# Side-chain replacements in a nanobody against a DUF2917 protein

Target, a DUF2917 family protein from Seleniivibrio (possibly a single domain of it): MTTKQELRLKRFQTKGFEDARSISIYCTEGSLWVTAGNSLGDRVVYAGKEIHIIASGKVVVEALADSVSFVTVMADMPQPHAKTADNN

Starting binder, a 125-residue nanobody: QVQLVESGGGSVQAGGSLRLSCVASGDTALILLVGWFRQAPGKEREGVAALITFSGSTYYADSVKGRFTVSLDNAKNTVYLQMNSLKPEDTALYYCAASYWATSDVFEPEEYDYWGQGTQVTVSA

Predicted starting complex, target first:
């Protein structure tokens, strides 16, 4: 199952993503510190840049500045109910 | 851990062709970015070509665009660099590199976690 979301974070806010098969992060404003589990390390993602990682375990995204990004997550678990498109 | 072994280097006259191979072993299923770099004596290492494994997207330095092609054979865990229309300025030690992270900065060596020992390419006039 694939989900896509716009992620808006104030400086030093974090967002966690659990149990993803893959994650892609495209940063459009600010910058992000992205850390993956399974000893895969970390990367800083600046505005205009995109990163991808697979089989990552928990991924934590921290805004290093007020940031906007678009996150795509592919997970194994089916979604019991579809999210409505009218919620951000 | 990932090990990378390059092969296929050698000597060729200008205008000739060579195909480099990079065989990956170890924890290869998570590799998302593969790149080819080169370093001539007395020069800094420079990016030549890169491939993002999940999309198949390829990237080339301007100096090699139209002459070099990077490709991937997933069944063999092997990345190739086809080099056509070789010039003396292509003479260098060529390195294969890999990362578990696919990034937009594909020609920055710091984005690559694993490196081969290199294979020499020599192009004579």
């Amino acid at each position: 199952m694939t989900t896509k979301q716009e992620l808006r974070l104030k400086r030093f806010q974090t967002k966690g993503f659990e149990d993803a098969r893959s994650i892609s992060i495209y940063c459009t404003e600010g910058s992000l510190w992205v850390t993956a589990g399974n000893s895969l390390g970390d990367r800083v993602v600046y505005a205009g840049k995109e990163i991808h990682i697979i089989a990552s375990g928990k991924v934590v995204v921290e805004a290093l500045a007020d940031s906007v990004s678009f996150v795509t997550v592919m997970a194994d678990m089916p979604q019991p109910h579809a999210k409505t498109a009218d919620n951000n | 851990q990932v090990q990378l072994v390059e092969s296929g280097g050698g000597s060729v006259q200008a205008g000739g062709s060579l195909r480099l191979s990079c065989v990956a072993s170890g924890d290869t299923a998570l590799i998302l970015l593969v790149g080819w770099f080169r370093q001539a004596p007395g020069k800094e290492r420079e990016g030549v070509a890169a491939l993002i494994t999940f999309s198949g997207s390829t990237y080339y330095a301007d100096s090699v665009k139209g002459r070099f092609t990077v490709s991937l054979d997933n069944a063999k865990n092997t990345v190739y660099l086809q080099m056509n229309s070789l010039k003396p300025e292509d003479t260098a030690l060529y390195y294969c590199a890999a990362s578990y992270w696919a990034t937009s900065d594909v020609f920055e060596p710091e984005e690559y976690d694993y490196w081969g020992q290199g294979t020499q390419v020599t192009v004579s006039a």

The site comprises the target strand around E50 to I54, neighbouring strands, and a loop containing L40. The binder approaches it through CDR1, CDR2 and CDR3. Residues are numbered sequentially along each chain, without an antibody numbering scheme.

All structures and outcomes here come from computation, and no affinity has been measured. Each design modifies the incumbent, the best design so far, and is compared with it.

## 1. Position 113

The CDR3 replacement D113->P makes predicted binding much weaker. Binder D113 forms a salt bridge with target R43, whereas the proline design cannot be placed reliably on the target. Proline removes the charge and constrains the backbone, and either could be responsible. D113 stays.

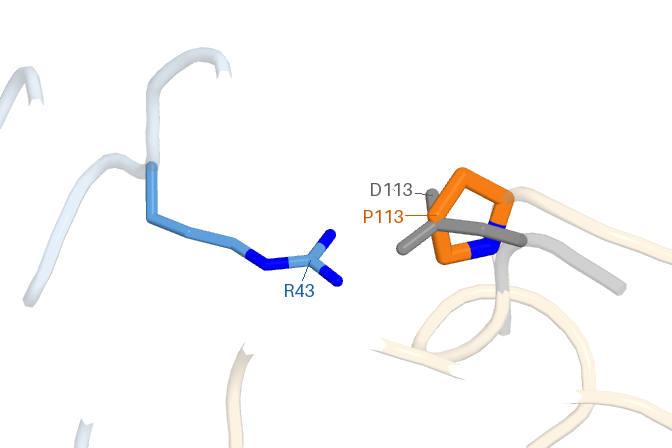
D113->P beside target R43, with the old side chain gray, the new one orange and target residues blue. Throughout, dashed lines are the polar contacts of just the one model drawn; the text goes by what most predictions agree on, which may be fewer bonds.

## 2. Position 99

With S99->N, also in CDR3, predicted affinity falls sharply. The binder's serine hydrogen-bonds to target R43, but the asparagine design yields no trustworthy complex. Although asparagine is polar too, its larger amide may not fit where the hydroxyl does. S99 is retained.

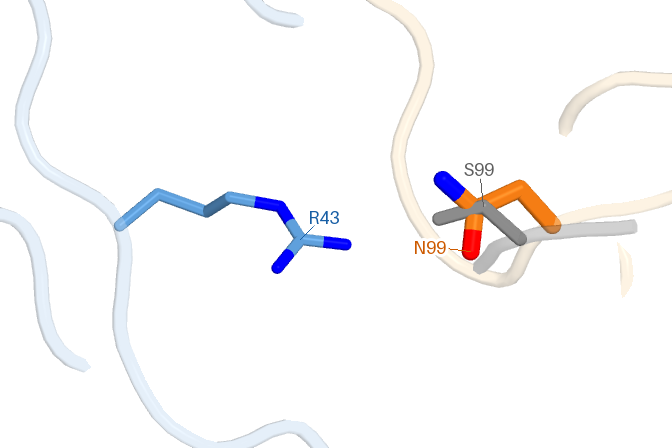
S99->N and target R43.

## 3. Position 32

L32->N in CDR1 makes the modelled interaction much stronger. Leucine rests against target H52, I53 and I54. Asparagine keeps the I54 contact and hydrogen-bonds to both the backbone and side chain of H52, suggesting that this spot rewards a well-placed polar group. Binder F54 also gains contacts with target S22, I54 and M74. This design becomes the incumbent.

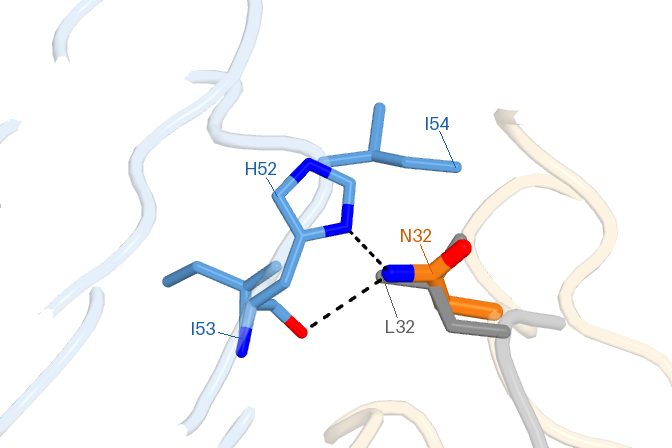
L32->N among target H52, I53 and I54.

## 4. Position 32

Predicted affinity drops steeply with N32->Q. Glutamine still touches target I54 but loses the hydrogen bonds to H52, and binder F54 separates from target S22 and M74. The extra methylene probably carries the amide past its partners, so reach appears to matter alongside polarity. N32 stays.

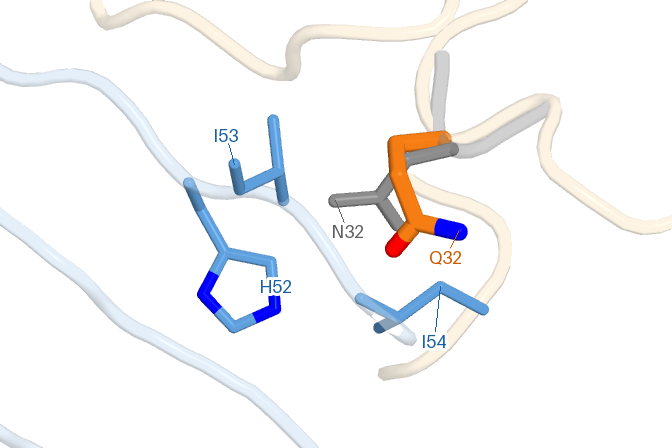
N32->Q with target H52, I53 and I54.

## 5. Position 30

The CDR1 replacement L30->N leaves predicted binding essentially unchanged. Leucine contacts target L40 and I54; asparagine keeps the former and hydrogen-bonds to the backbone of the latter. In CDR3, A102, S104 and D105 each give up an interaction, perhaps offsetting the new bond. The incumbent keeps L30.

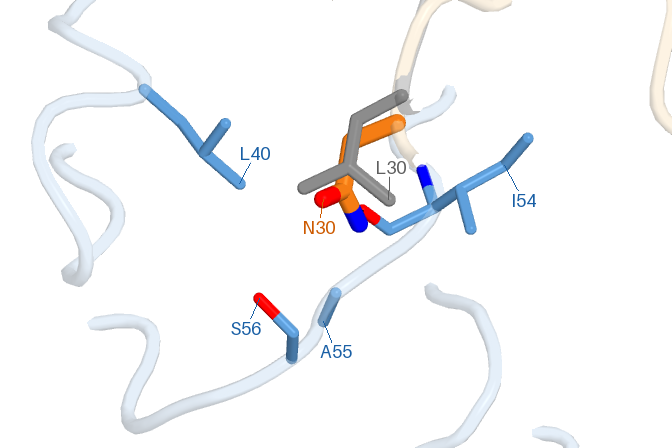
L30->N near target L40, I54, A55 and S56.

## 6. Position 100

Y100->D in CDR3 is predicted to be very harmful. The binder's tyrosine lies against target L40, while the aspartate design has no dependable binding arrangement. A short, charged side chain is plausibly a poor substitute for a ring covering leucine. Y100 remains.

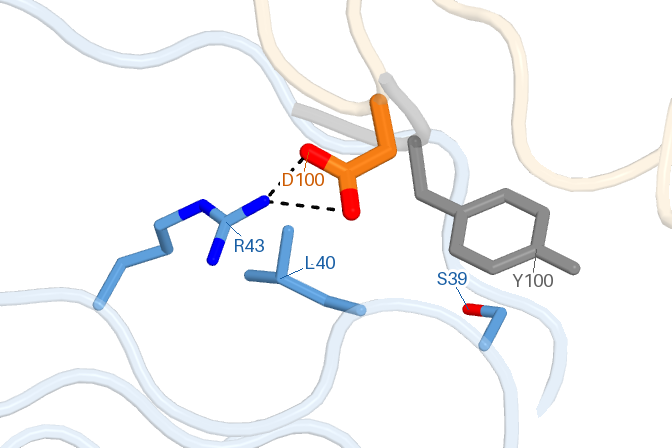
Y100->D beside target S39, L40 and R43.

## 7. Position 54

The modelled interaction gets weaker with F54->L in CDR2. Phenylalanine spans target S22, H52, I54 and M74, but leucine reaches only I54. Hydrogen bonds from binder N32, S104 and E111 are also lost. Hydrophobic character alone seems insufficient to replace the broad ring, and F54 is kept.

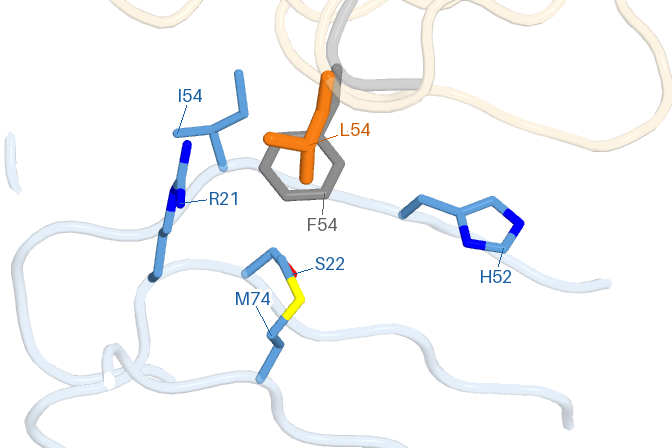
F54->L against target R21, S22, H52, I54 and M74.

## 8. Position 54

F54->N leads to a large fall in predicted affinity. Of the ring's partners, asparagine retains only target I54, and target H52 loses its hydrogen bonds with binder N32 and its packing with A102. A small polar group probably covers this surface poorly and leaves the neighbouring contacts unsupported. The incumbent stands.

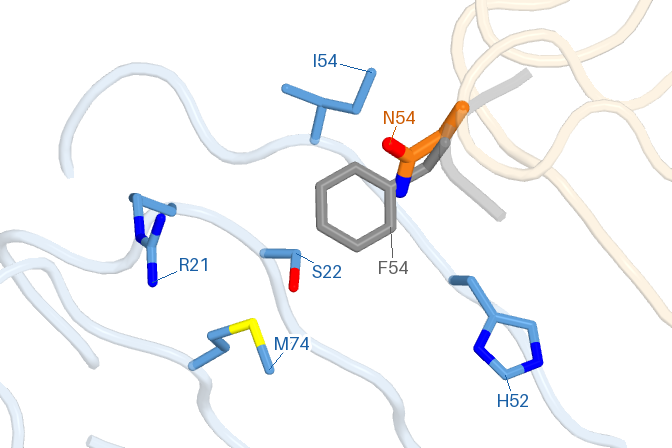
F54->N with target R21, S22, H52, I54 and M74.

## 9. Position 101

Predicted binding is far weaker after W101->Y in CDR3. Tryptophan nestles among target V34, A36, L40 to R43, I51 and I53, hydrogen-bonding to the L40 backbone. Tyrosine bonds to the G41 backbone instead and misses V34 and A36, while binder A102 loses its packing against target H52. The smaller ring apparently underfills this hollow, so W101 stays.

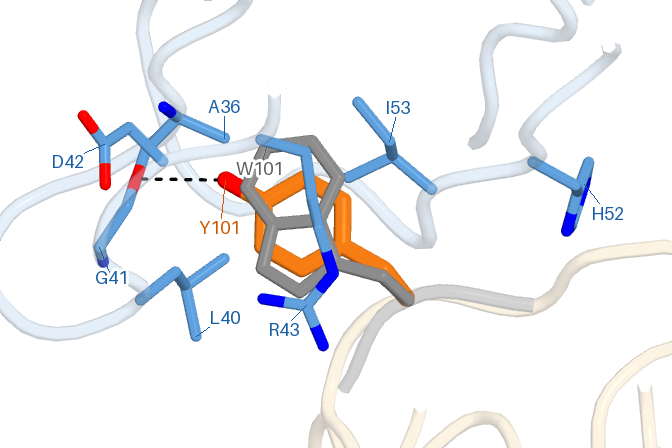
W101->Y among target A36, L40, G41, D42, R43, H52 and I53.

## 10. Position 102

The neighbouring replacement A102->K greatly weakens the modelled interaction. Like alanine, lysine touches target H52 and pairs with its backbone. However, the binder shifts, separating its F54 from target S22 and its D105 from target K49. The preserved local contacts do not explain the loss, though the added bulk or charge may cause the movement. A102 is retained.

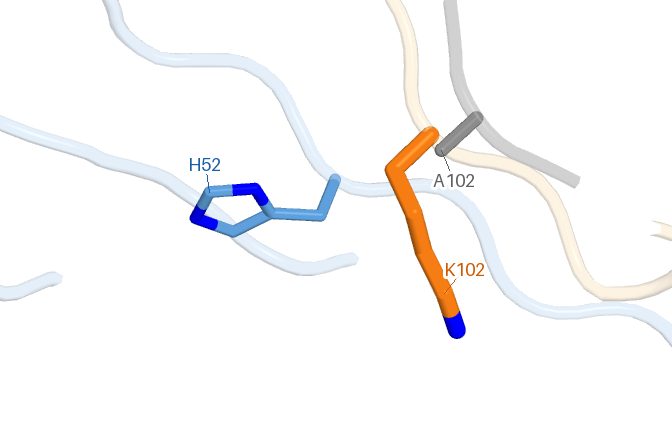
A102->K next to target H52.

## 11. Position 54

With F54->I, predicted affinity decreases substantially. The binder's isoleucine touches target S22 and I54 but lacks the ring's contacts with H52 and M74. Hydrogen bonds from binder N32 to target H52 and from binder E111 to target R43 also disappear. A branched chain seems unable to reproduce the flat aromatic surface, and F54 remains.

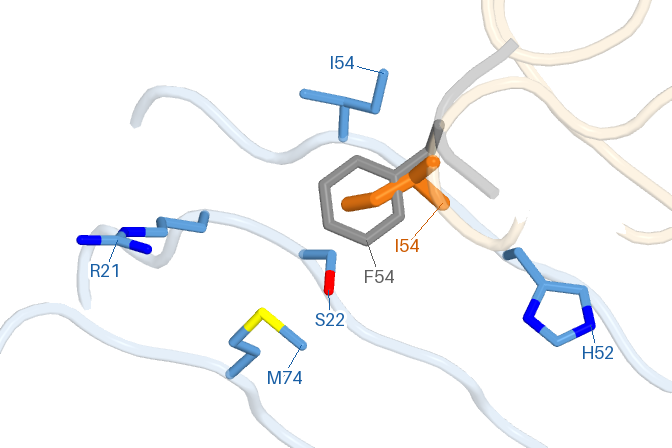
F54->I near target R21, S22, H52, I54 and M74.

## 12. Position 111

E111->D in CDR3 is predicted to be helpful. Both residues hydrogen-bond to target R43 through their own backbone, but aspartate adds a salt bridge with target K49, which binder D105 relinquishes. Binder S104 gains packing against target E50, while A102 loses it against target H52. The shorter acid may position its charge better for K49. This design is the new incumbent, carrying N32 and D111.

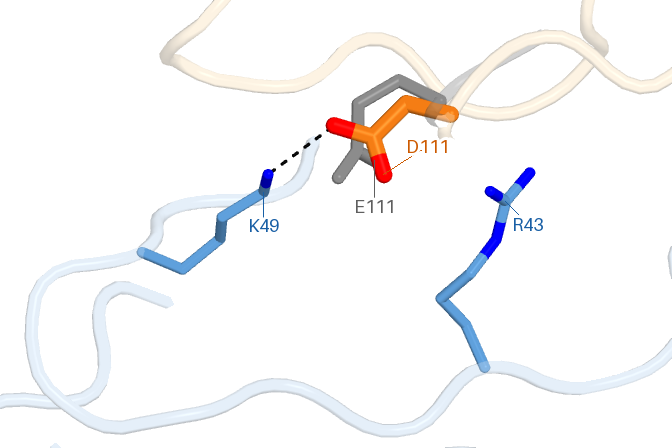
E111->D with target R43 and K49, the old binder superimposed on the new pose.

## 13. Position 111

Predicted affinity falls with D111->N. Asparagine only grazes target R43, losing the hydrogen bond to it and the salt bridge to K49. Binder D105 recovers its bridge to K49, but S104 detaches from target E50. Because asparagine and aspartate are similar in size, the result points to the negative charge as important. D111 stays.

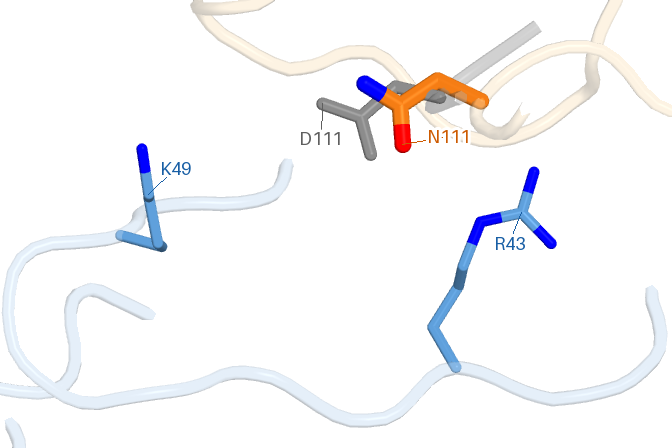
D111->N beside target R43 and K49.

## 14. Position 104

S104->F in CDR3 weakens predicted binding. Serine touches target E50 and hydrogen-bonds to its backbone through both main chain and side chain. Phenylalanine keeps only the packing, and the bridge from binder D111 to target K49 breaks. A small hydroxyl-bearing residue probably permits a closer approach to this strand. S104 is kept.

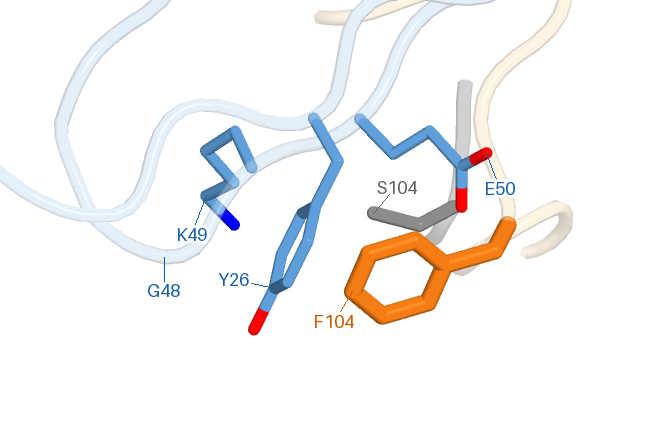
S104->F near target Y26, G48, K49 and E50.

## 15. Position 30

The replacement L30->F is predicted to be harmful. In this incumbent, leucine contacts target L40 and A55, whereas phenylalanine contacts L40, I54 and S56. Binder W101 and T103 gain packing against target T35 and I51 respectively, but binder D111 loses its bridge to target K49. Since the smaller asparagine was tolerated, added bulk may be what disturbs the interface. L30 remains.

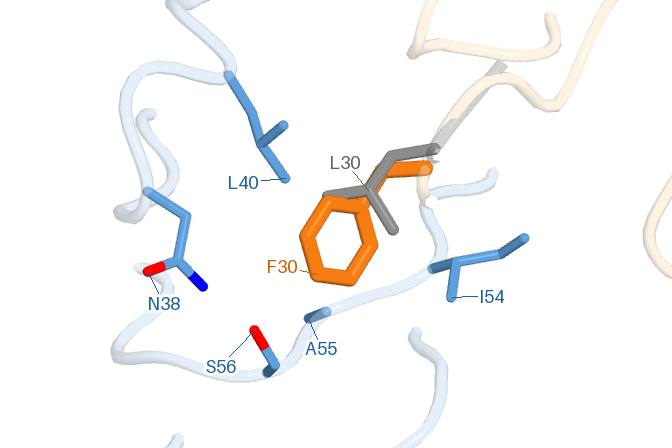
L30->F among target N38, L40, I54, A55 and S56.

## 16. Position 54

F54->V makes the modelled interaction much weaker. Valine touches target I54 alone, leaving S22, H52 and M74 without the ring's cover. No losses appear elsewhere, which supports a direct contribution from the phenylalanine itself. The incumbent is unchanged.

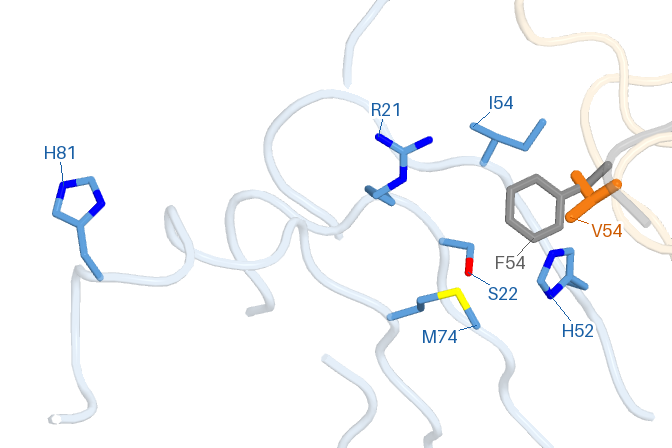
F54->V with target R21, S22, H52, I54, M74 and H81.

## 17. Position 100

Predicted affinity decreases sharply with Y100->G. Where tyrosine leans on target L40, glycine merely brushes L40, H52 and I53, and binder D111 loses its bridge to target K49. Together with the aspartate result, this suggests a need for a large side chain here, although glycine may also loosen the loop. Y100 stays.

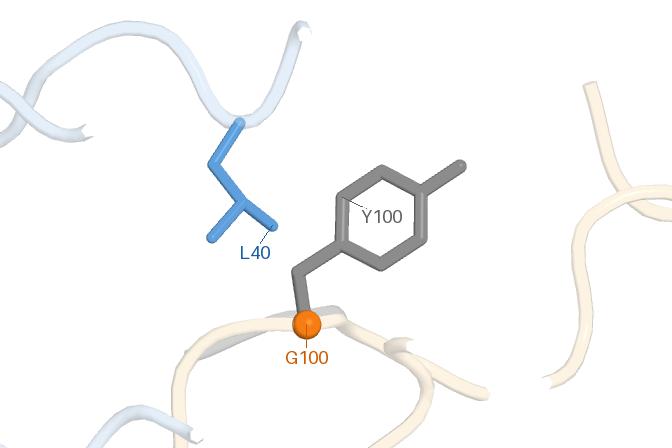
Y100->G beside target L40.

## The resulting design and what the target favors

The best design overall is design 12, combining L32->N/E111->D. Its predicted binding is much stronger than that of the starting nanobody, and its interface is modelled with confidence.

Final sequence: QVQLVESGGGSVQAGGSLRLSCVASGDTALINLVGWFRQAPGKEREGVAALITFSGSTYYADSVKGRFTVSLDNAKNTVYLQMNSLKPEDTALYYCAASYWATSDVFEPEDYDYWGQGTQVTVSA

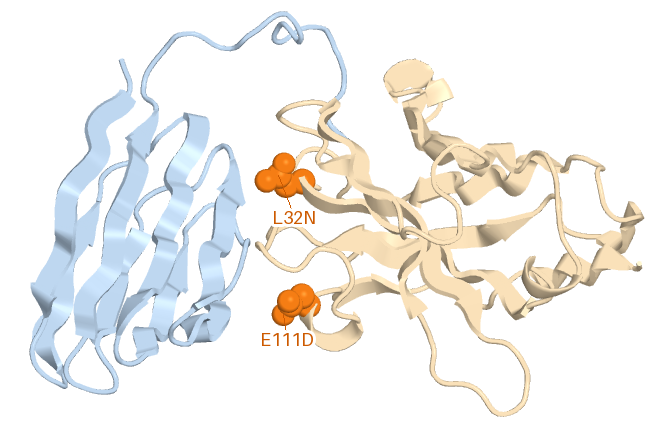
The final complex, with the target pale blue, the binder pale orange and side chains that differ from the start as orange spheres.

The predictions favor large aromatic side chains at three binder positions: tryptophan at 101 to fill the hollow lined by target V34, A36, I51 and I53; phenylalanine at 54 to span target S22, H52, I54 and M74; and tyrosine at 100 to cover target L40. Every smaller replacement tried at these positions lowers predicted affinity.

Along the target strand from E50 to I54, they favor compact residues that hydrogen-bond to it. Binder N32 engages H52, while A102 and S104 pair with the backbone at H52 and E50. For the target's basic residues, the preferred partners are binder S99 and D113 at R43, and D111, which links R43 and K49. Binder position 30 is more permissive, accepting leucine or asparagine.

The changes to avoid, according to these models, are shrinking the aromatic residues, lengthening the side chains at 32, 99, 102 or 104, adding a ring at 30, and replacing the acids with asparagine at 111 or proline at 113.